# Changing a minibinder against a TonB C-terminal domain

A tryptophan marks this site, on a strand that runs beside a helix in a TonB C-terminal domain-containing protein from Gammaproteobacteria. A 76-residue minibinder pairs its own strand with that one and rests a helix nearby. All structures and binding changes described here are computed predictions, not experimental observations.

Target sequence: MLERTQRPRRKFISASTKEYKYASYMDAWRRKVERVGNLNYPKEAKRLNLSGSLRLDVALNKDGTINEITLRKSSGEKLLDDAAIKIVELAAPFSPFPENIENQVDVLHILRTWQFINNRSFR

Starting binder: MSEKLKKYLEVLKTFSKEDLESLLEAIRKYLKSSGFYVYFVSIPEEAIDILDFFRKSGEEDKKAIIEELEKLIKEK

A model of the two together, with the target as the first chain:
Amino acid sequence: MLERTQRPRRKFISASTKEYKYASYMDAWRRKVERVGNLNYPKEAKRLNLSGSLRLDVALNKDGTINEITLRKSSGEKLLDDAAIKIVELAAPFSPFPENIENQVDVLHILRTWQFINNRSFR
Amino acid sequence: MSEKLKKYLEVLKTFSKEDLESLLEAIRKYLKSSGFYVYFVSIPEEAIDILDFFRKSGEEDKKAIIEELEKLIKEK
Repeated sequence: MLERTQRPRRKFISASTKEYKYASYMDAWRRKVERVGNLNYPKEAKRLNLSGSLRLDVALNKDGTINEITLRKSSGEKLLDDAAIKIVELAAPFSPFPENIENQVDVLHILRTWQFINNRSFR
Repeated sequence: MSEKLKKYLEVLKTFSKEDLESLLEAIRKYLKSSGFYVYFVSIPEEAIDILDFFRKSGEEDKKAIIEELEKLIKEK
């Protein structure tokens, strides 16, 4: 049986979020995702010299596992959009929520803008 | 000046000082970078198309965007 009737407490945070507990958690999340993405920069994007910006909504469960990933604004390049999603999946799981977030939030949505850069060196 | 550039320069006038500073920071990081990188920027969603336009535009349009950003930041 067993229909669920619970509605999770969702919190949305972004680069403009100033409250320390959320900003601190998001900064750690950002550093991990940037590290993983740069170690695993998409080969085909590199080959095709693609660059672009996109906005991704990454929703996390209390235990740091991915709840949902939503593409809010496409870069215009499916390859880059897919790469951002893959990078998040590769970086998961993230840290569990600290107590002061865990007590208030069931699902944390981290909305951030990604920039994929392609800048060639000079001759 | 192209119509698209003119449109984006007008859109910039609607941004807060913080958002203008974030967009300029993203632009400067793009211009200083070498190689292939992915990183996060603190720009509003409305600025994404402007950043994309900037990357694809010629030097004259790039200069115009930077100058307008710097002007607006000083005014606010």

Each step changes one binder residue in the current lead, the best design so far, which is initially the starting binder.

## Step 1: Asp52Glu

Asp52, in the binder's third helix, grazes the target's Gly52, Ser53 and Ser75. What does a longer acid do?

Result: Predicted affinity holds steady, and the lead stays. Glutamate packs against Gly52 and hydrogen-bonds to Ser53, but the binder's Ile48 and Arg55 lose contact with that serine, so the gains and losses may cancel.

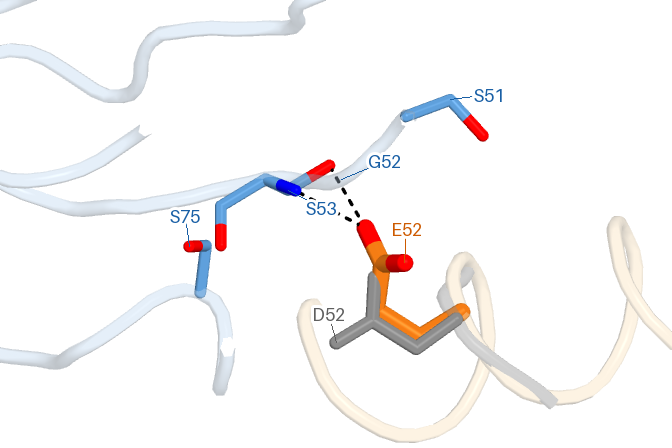
Asp52Glu beside target Gly52 and Ser53, with the old side chain gray, the new one orange and target residues blue. Throughout, dashed lines are the polar contacts of just the one model drawn; the text follows the consensus of the predictions, so the two can differ.

## Step 2: Leu51Glu

Leu51, in the same helix, lightly contacts the target's Ser53 and Gln115. How does a negative charge fare here?

Result: The variant comes out behind in the prediction and is dropped. Glutamate hydrogen-bonds to Gln115, while the binder's Tyr39 loses its side-chain bond to that residue and other contacts shift. Partly burying a charge may cost more than the new bond returns.

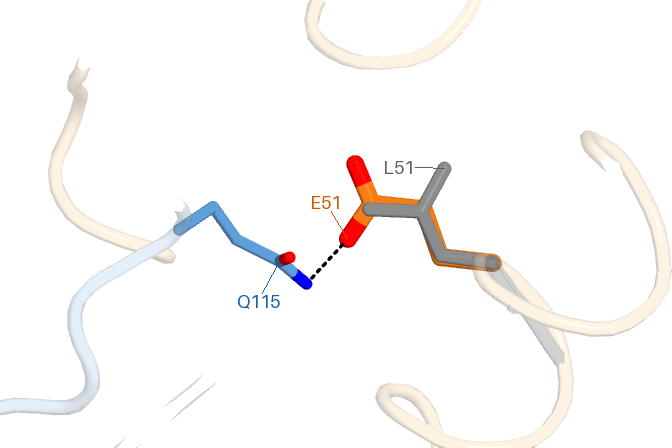
Leu51Glu near target Gln115, with the old binder overlaid on the new pose.

## Step 3: Ile43Thr

Ile43, in the loop after the binder's strand, packs against the target's Thr113. Can a smaller, polar side chain stand in?

Result: Predicted affinity falls, so isoleucine stays. Threonine only brushes Thr113, probably offering too little nonpolar surface.

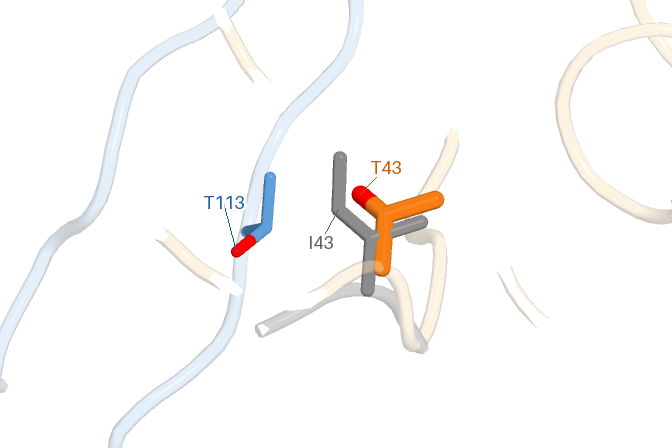
Ile43Thr next to target Thr113.

## Step 4: Asp49Arg

Asp49, in the binder's third helix, forms a salt bridge with the target's Lys73. What follows from reversing its charge?

Result: The change is expected to reduce affinity and is discarded. Arginine puts a positive charge near Lys73, likely replacing attraction with repulsion.

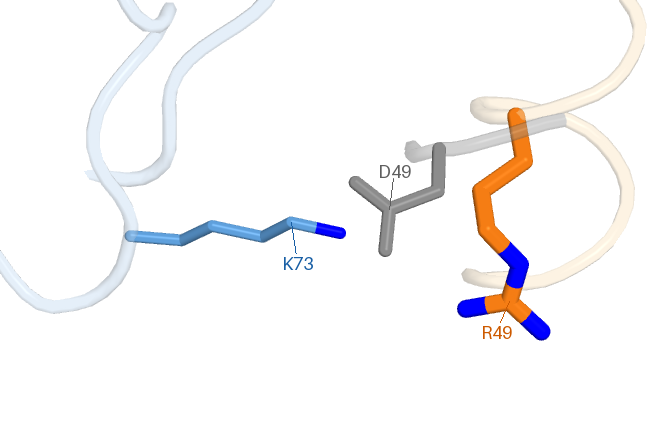
Asp49Arg facing target Lys73.

## Step 5: Leu51His

The binder's Leu51 sits at the fringe of target Ser53 and Gln115. How does histidine compare?

Result: The change is predicted to be harmless, but the lead is unchanged. Histidine makes the same light contacts. Being mostly uncharged, it may avoid the cost suggested for glutamate.

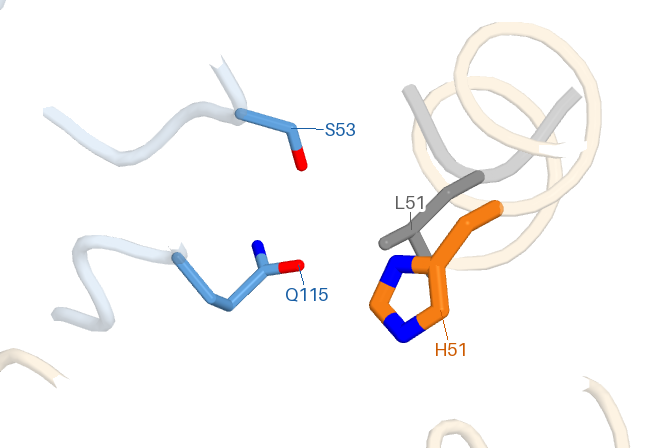
Leu51His near target Ser53 and Gln115.

## Step 6: Asp49Ile

The binder's Asp49 pairs with target Lys73. What if the position becomes nonpolar?

Result: This design comes out behind in the prediction, and aspartate remains. Isoleucine hardly reaches Lys73. Both replacements remove the salt bridge, which suggests that the attraction itself matters.

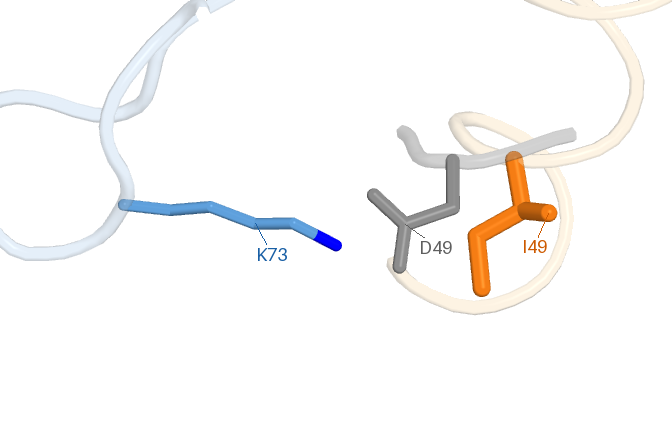
Asp49Ile beside target Lys73.

## Step 7: Phe40Tyr

Phe40, on the binder's strand, nestles among the target's Trp29, Arg30, Val33, Glu34, Arg112 and Trp114. What does an added hydroxyl do?

Result: The change is predicted to be harmful and is not kept. Tyrosine retains the backbone hydrogen bond to Glu34 but no longer packs against that residue or Val33. The hydroxyl probably keeps the ring from settling into the pocket.

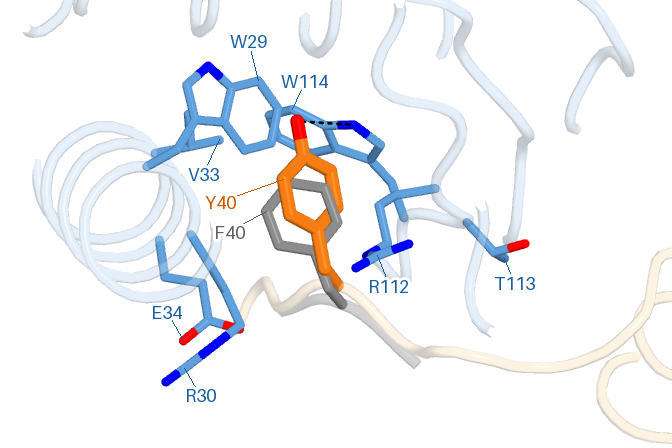
Phe40Tyr among target Trp29, Val33, Glu34 and Trp114.

## Step 8: Ile48Lys

Ile48, in the binder's third helix, lies against the target's Ser53, Arg55, Lys73 and Thr113. How does lysine suit these neighbors?

Result: Predicted affinity drops, and the lead stands. The modelled pose is too uncertain for its contacts to be read. A positive charge between target Arg55 and Lys73 is a plausible cause.

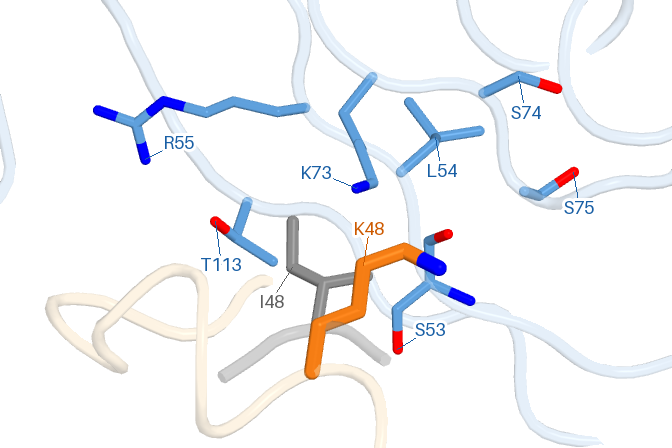
Ile48Lys with target Ser53, Arg55, Lys73 and Thr113.

## Step 9: Leu31Met

Leu31, in the binder's second helix, just reaches the target's Asn119. Does a more flexible side chain matter?

Result: The prediction is essentially level, so leucine stays. Methionine also only skims Asn119, consistent with a peripheral position.

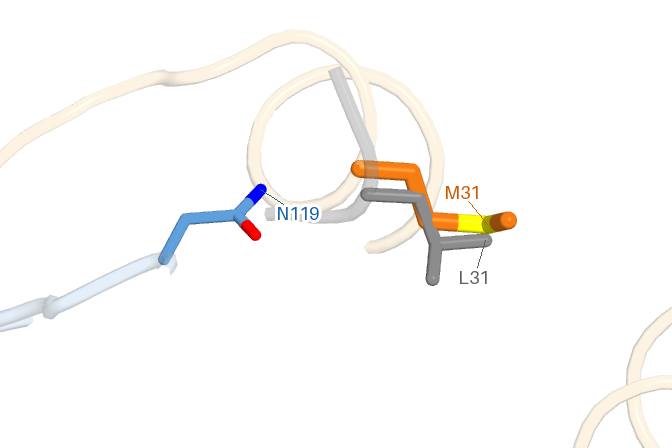
Leu31Met near target Asn119.

## Step 10: Tyr39Arg

Tyr39, on the binder's strand, bonds to target Gln115 through both backbone and side chain, and packs against Gln115 and Ile117. What happens with arginine?

Result: Little change in affinity is expected, and the lead is retained. Arginine reproduces these contacts, its long stem apparently substituting for the ring.

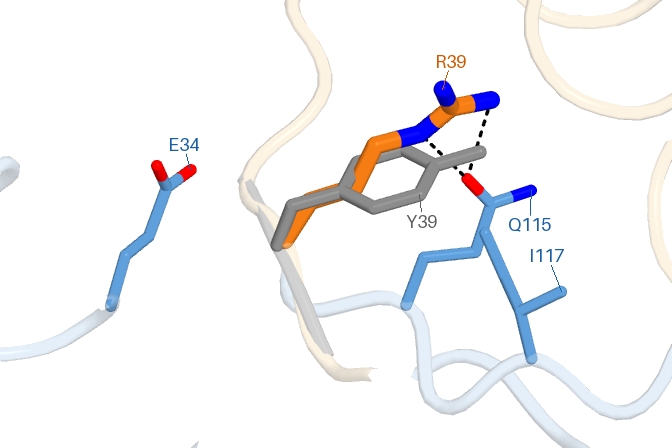
Tyr39Arg alongside target Gln115 and Ile117.

## Step 11: Val41Gly

Val41, just past the binder's strand, packs against target Thr113 and shares a backbone hydrogen bond with it. What does removing the side chain do?

Result: Predicted affinity declines, so glycine is set aside. Both Thr113 contacts disappear, and the binder's Tyr39 loses some of its hold. Glycine's flexibility may loosen the end of the strand pairing.

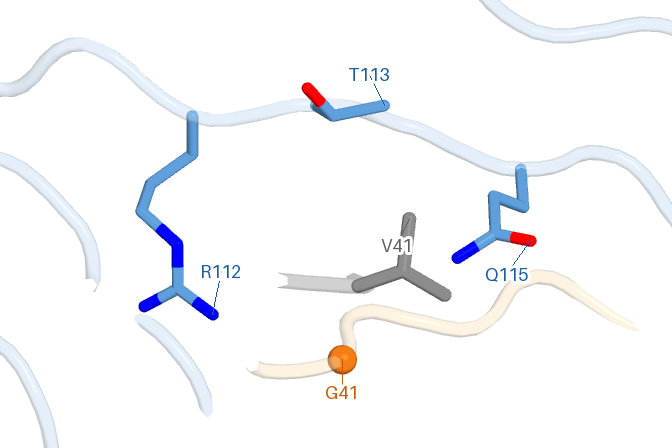
Val41Gly near target Arg112, Thr113 and Gln115.

## Step 12: Glu18Gln

Glu18, in the binder's second helix, forms a salt bridge with the target's Lys18. What is the effect of neutralizing it?

Result: The change is predicted to be neutral and is not adopted. Glutamine makes no consistent target contact, so this outlying bridge seems to contribute little.

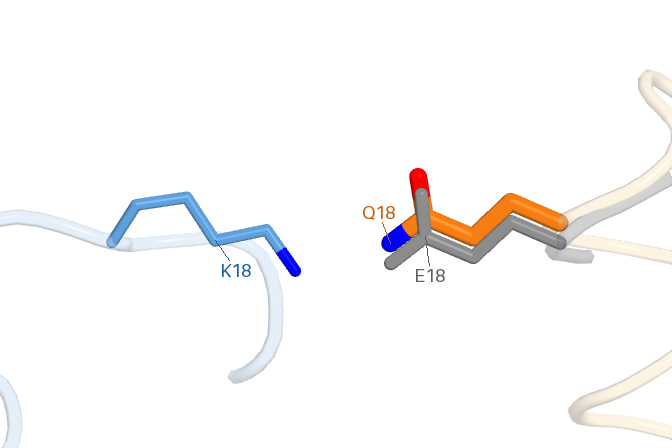
Glu18Gln and target Lys18.

## Step 13: Phe40Trp

The binder's Phe40 occupies the pocket lined by target Trp29, Val33 and Trp114. How does a larger ring fare?

Result: Tryptophan is expected to reduce affinity, and phenylalanine stays. The new ring reaches target Met26 but loses Val33 and Trp114. Like tyrosine, it appears to fit the pocket less well.

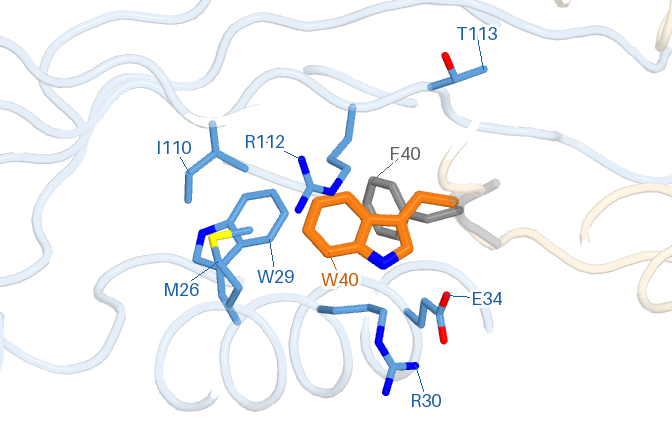
Phe40Trp among target Met26, Trp29, Arg30 and Arg112.

## Step 14: Phe36Pro

Phe36, in the loop before the binder's strand, packs against the target's Tyr41, Lys46, Asn118 and Arg120. What does proline do here?

Result: Predicted affinity rises sharply, and this design becomes the current lead. Proline keeps those contacts except Arg120, and the binder's Gly35 loses a backbone bond to target Asn119. The contacts do not explain the gain. Proline may stiffen the loop in a shape suited to strand pairing.

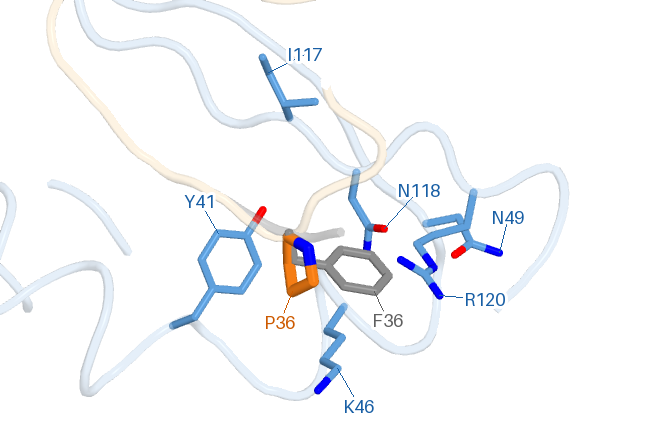
Phe36Pro beside target Tyr41, Lys46, Asn118 and Arg120.

## Step 15: Tyr39Trp

In the current lead, which carries Pro36, Tyr39 packs against target Glu34, Gln115 and Ile117 and hydrogen-bonds to Gln115. How does tryptophan compare?

Result: Predicted affinity scarcely moves, leaving the lead in place. Of those contacts, tryptophan keeps only the backbone bond to Gln115. Together with the arginine variant, this suggests that the backbone matters more here than the side chain.

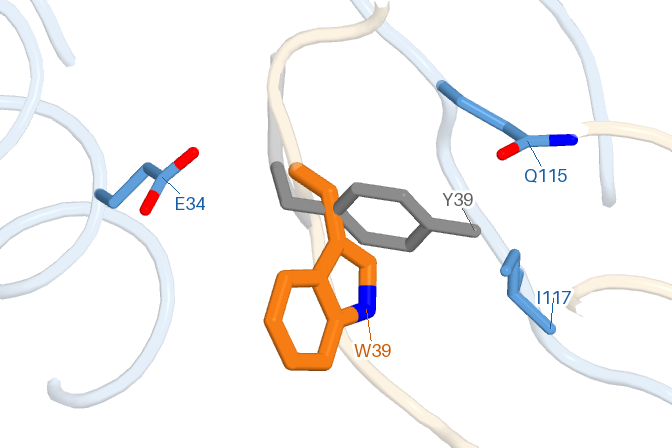
Tyr39Trp near target Glu34, Gln115 and Ile117.

## Step 16: Val41Ser

The current lead's Val41 packs against target Thr113 and Gln115, with a backbone bond to Thr113. What does a small hydroxyl side chain do?

Result: The variant comes out ahead in the prediction and becomes the current lead. Serine preserves the backbone bond that glycine lost and adds a hydrogen bond to Gln115. That polar match probably accounts for the gain, although packing around target Ile117 also shifts.

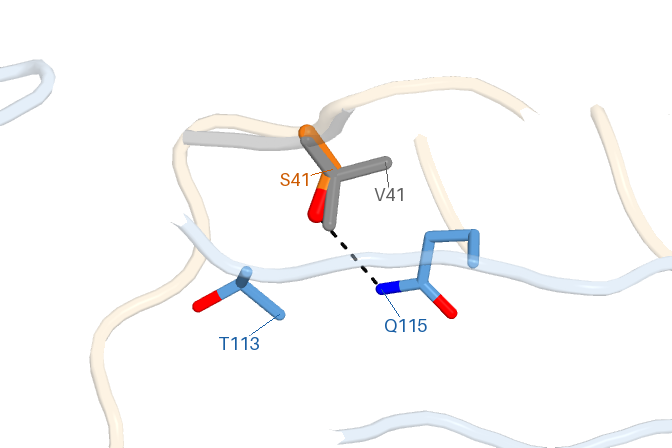
Val41Ser next to target Thr113 and Gln115.

## The resulting design

The best design carries Phe36Pro and Val41Ser. It comes out far ahead of the starting binder in the prediction, and its interface is modelled with confidence.

Final binder: MSEKLKKYLEVLKTFSKEDLESLLEAIRKYLKSSGPYVYFSSIPEEAIDILDFFRKSGEEDKKAIIEELEKLIKEK

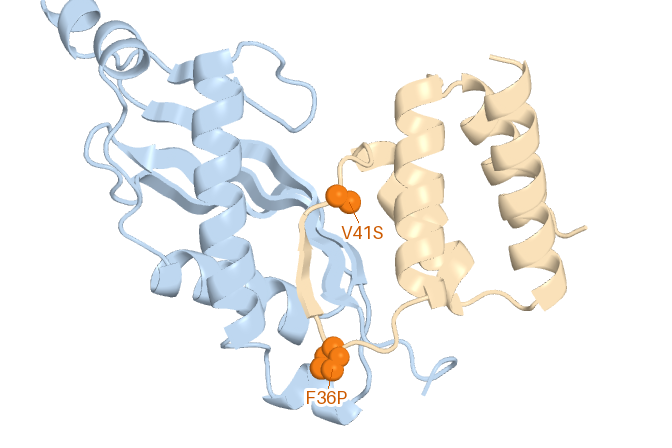
The whole final complex, with the target pale blue, the binder pale orange and the changed side chains as orange spheres.

## What this target wants from a binder

The predictions favor a binder whose residues 37, 39 and 41 pair through their backbones with target Ile117, Gln115 and Thr113. They favor proline at 36, leading into the strand, and serine at 41, within reach of Gln115. Between these, phenylalanine at 40 suits the pocket by target Trp29, Val33 and Trp114. The binder's Val38 also packs against Trp114, though no step tests it.

Beyond the strand, the predictions favor nonpolar isoleucines at binder positions 43 and 48, against target Thr113, and an acid at 49 facing target Lys73. Binder positions 18, 31, 39 and 52 tolerate the replacements tried.

They disfavor positive charge at 48 or 49, glutamate at 51, threonine at 43, glycine at 41 and rings bulkier than phenylalanine at 40.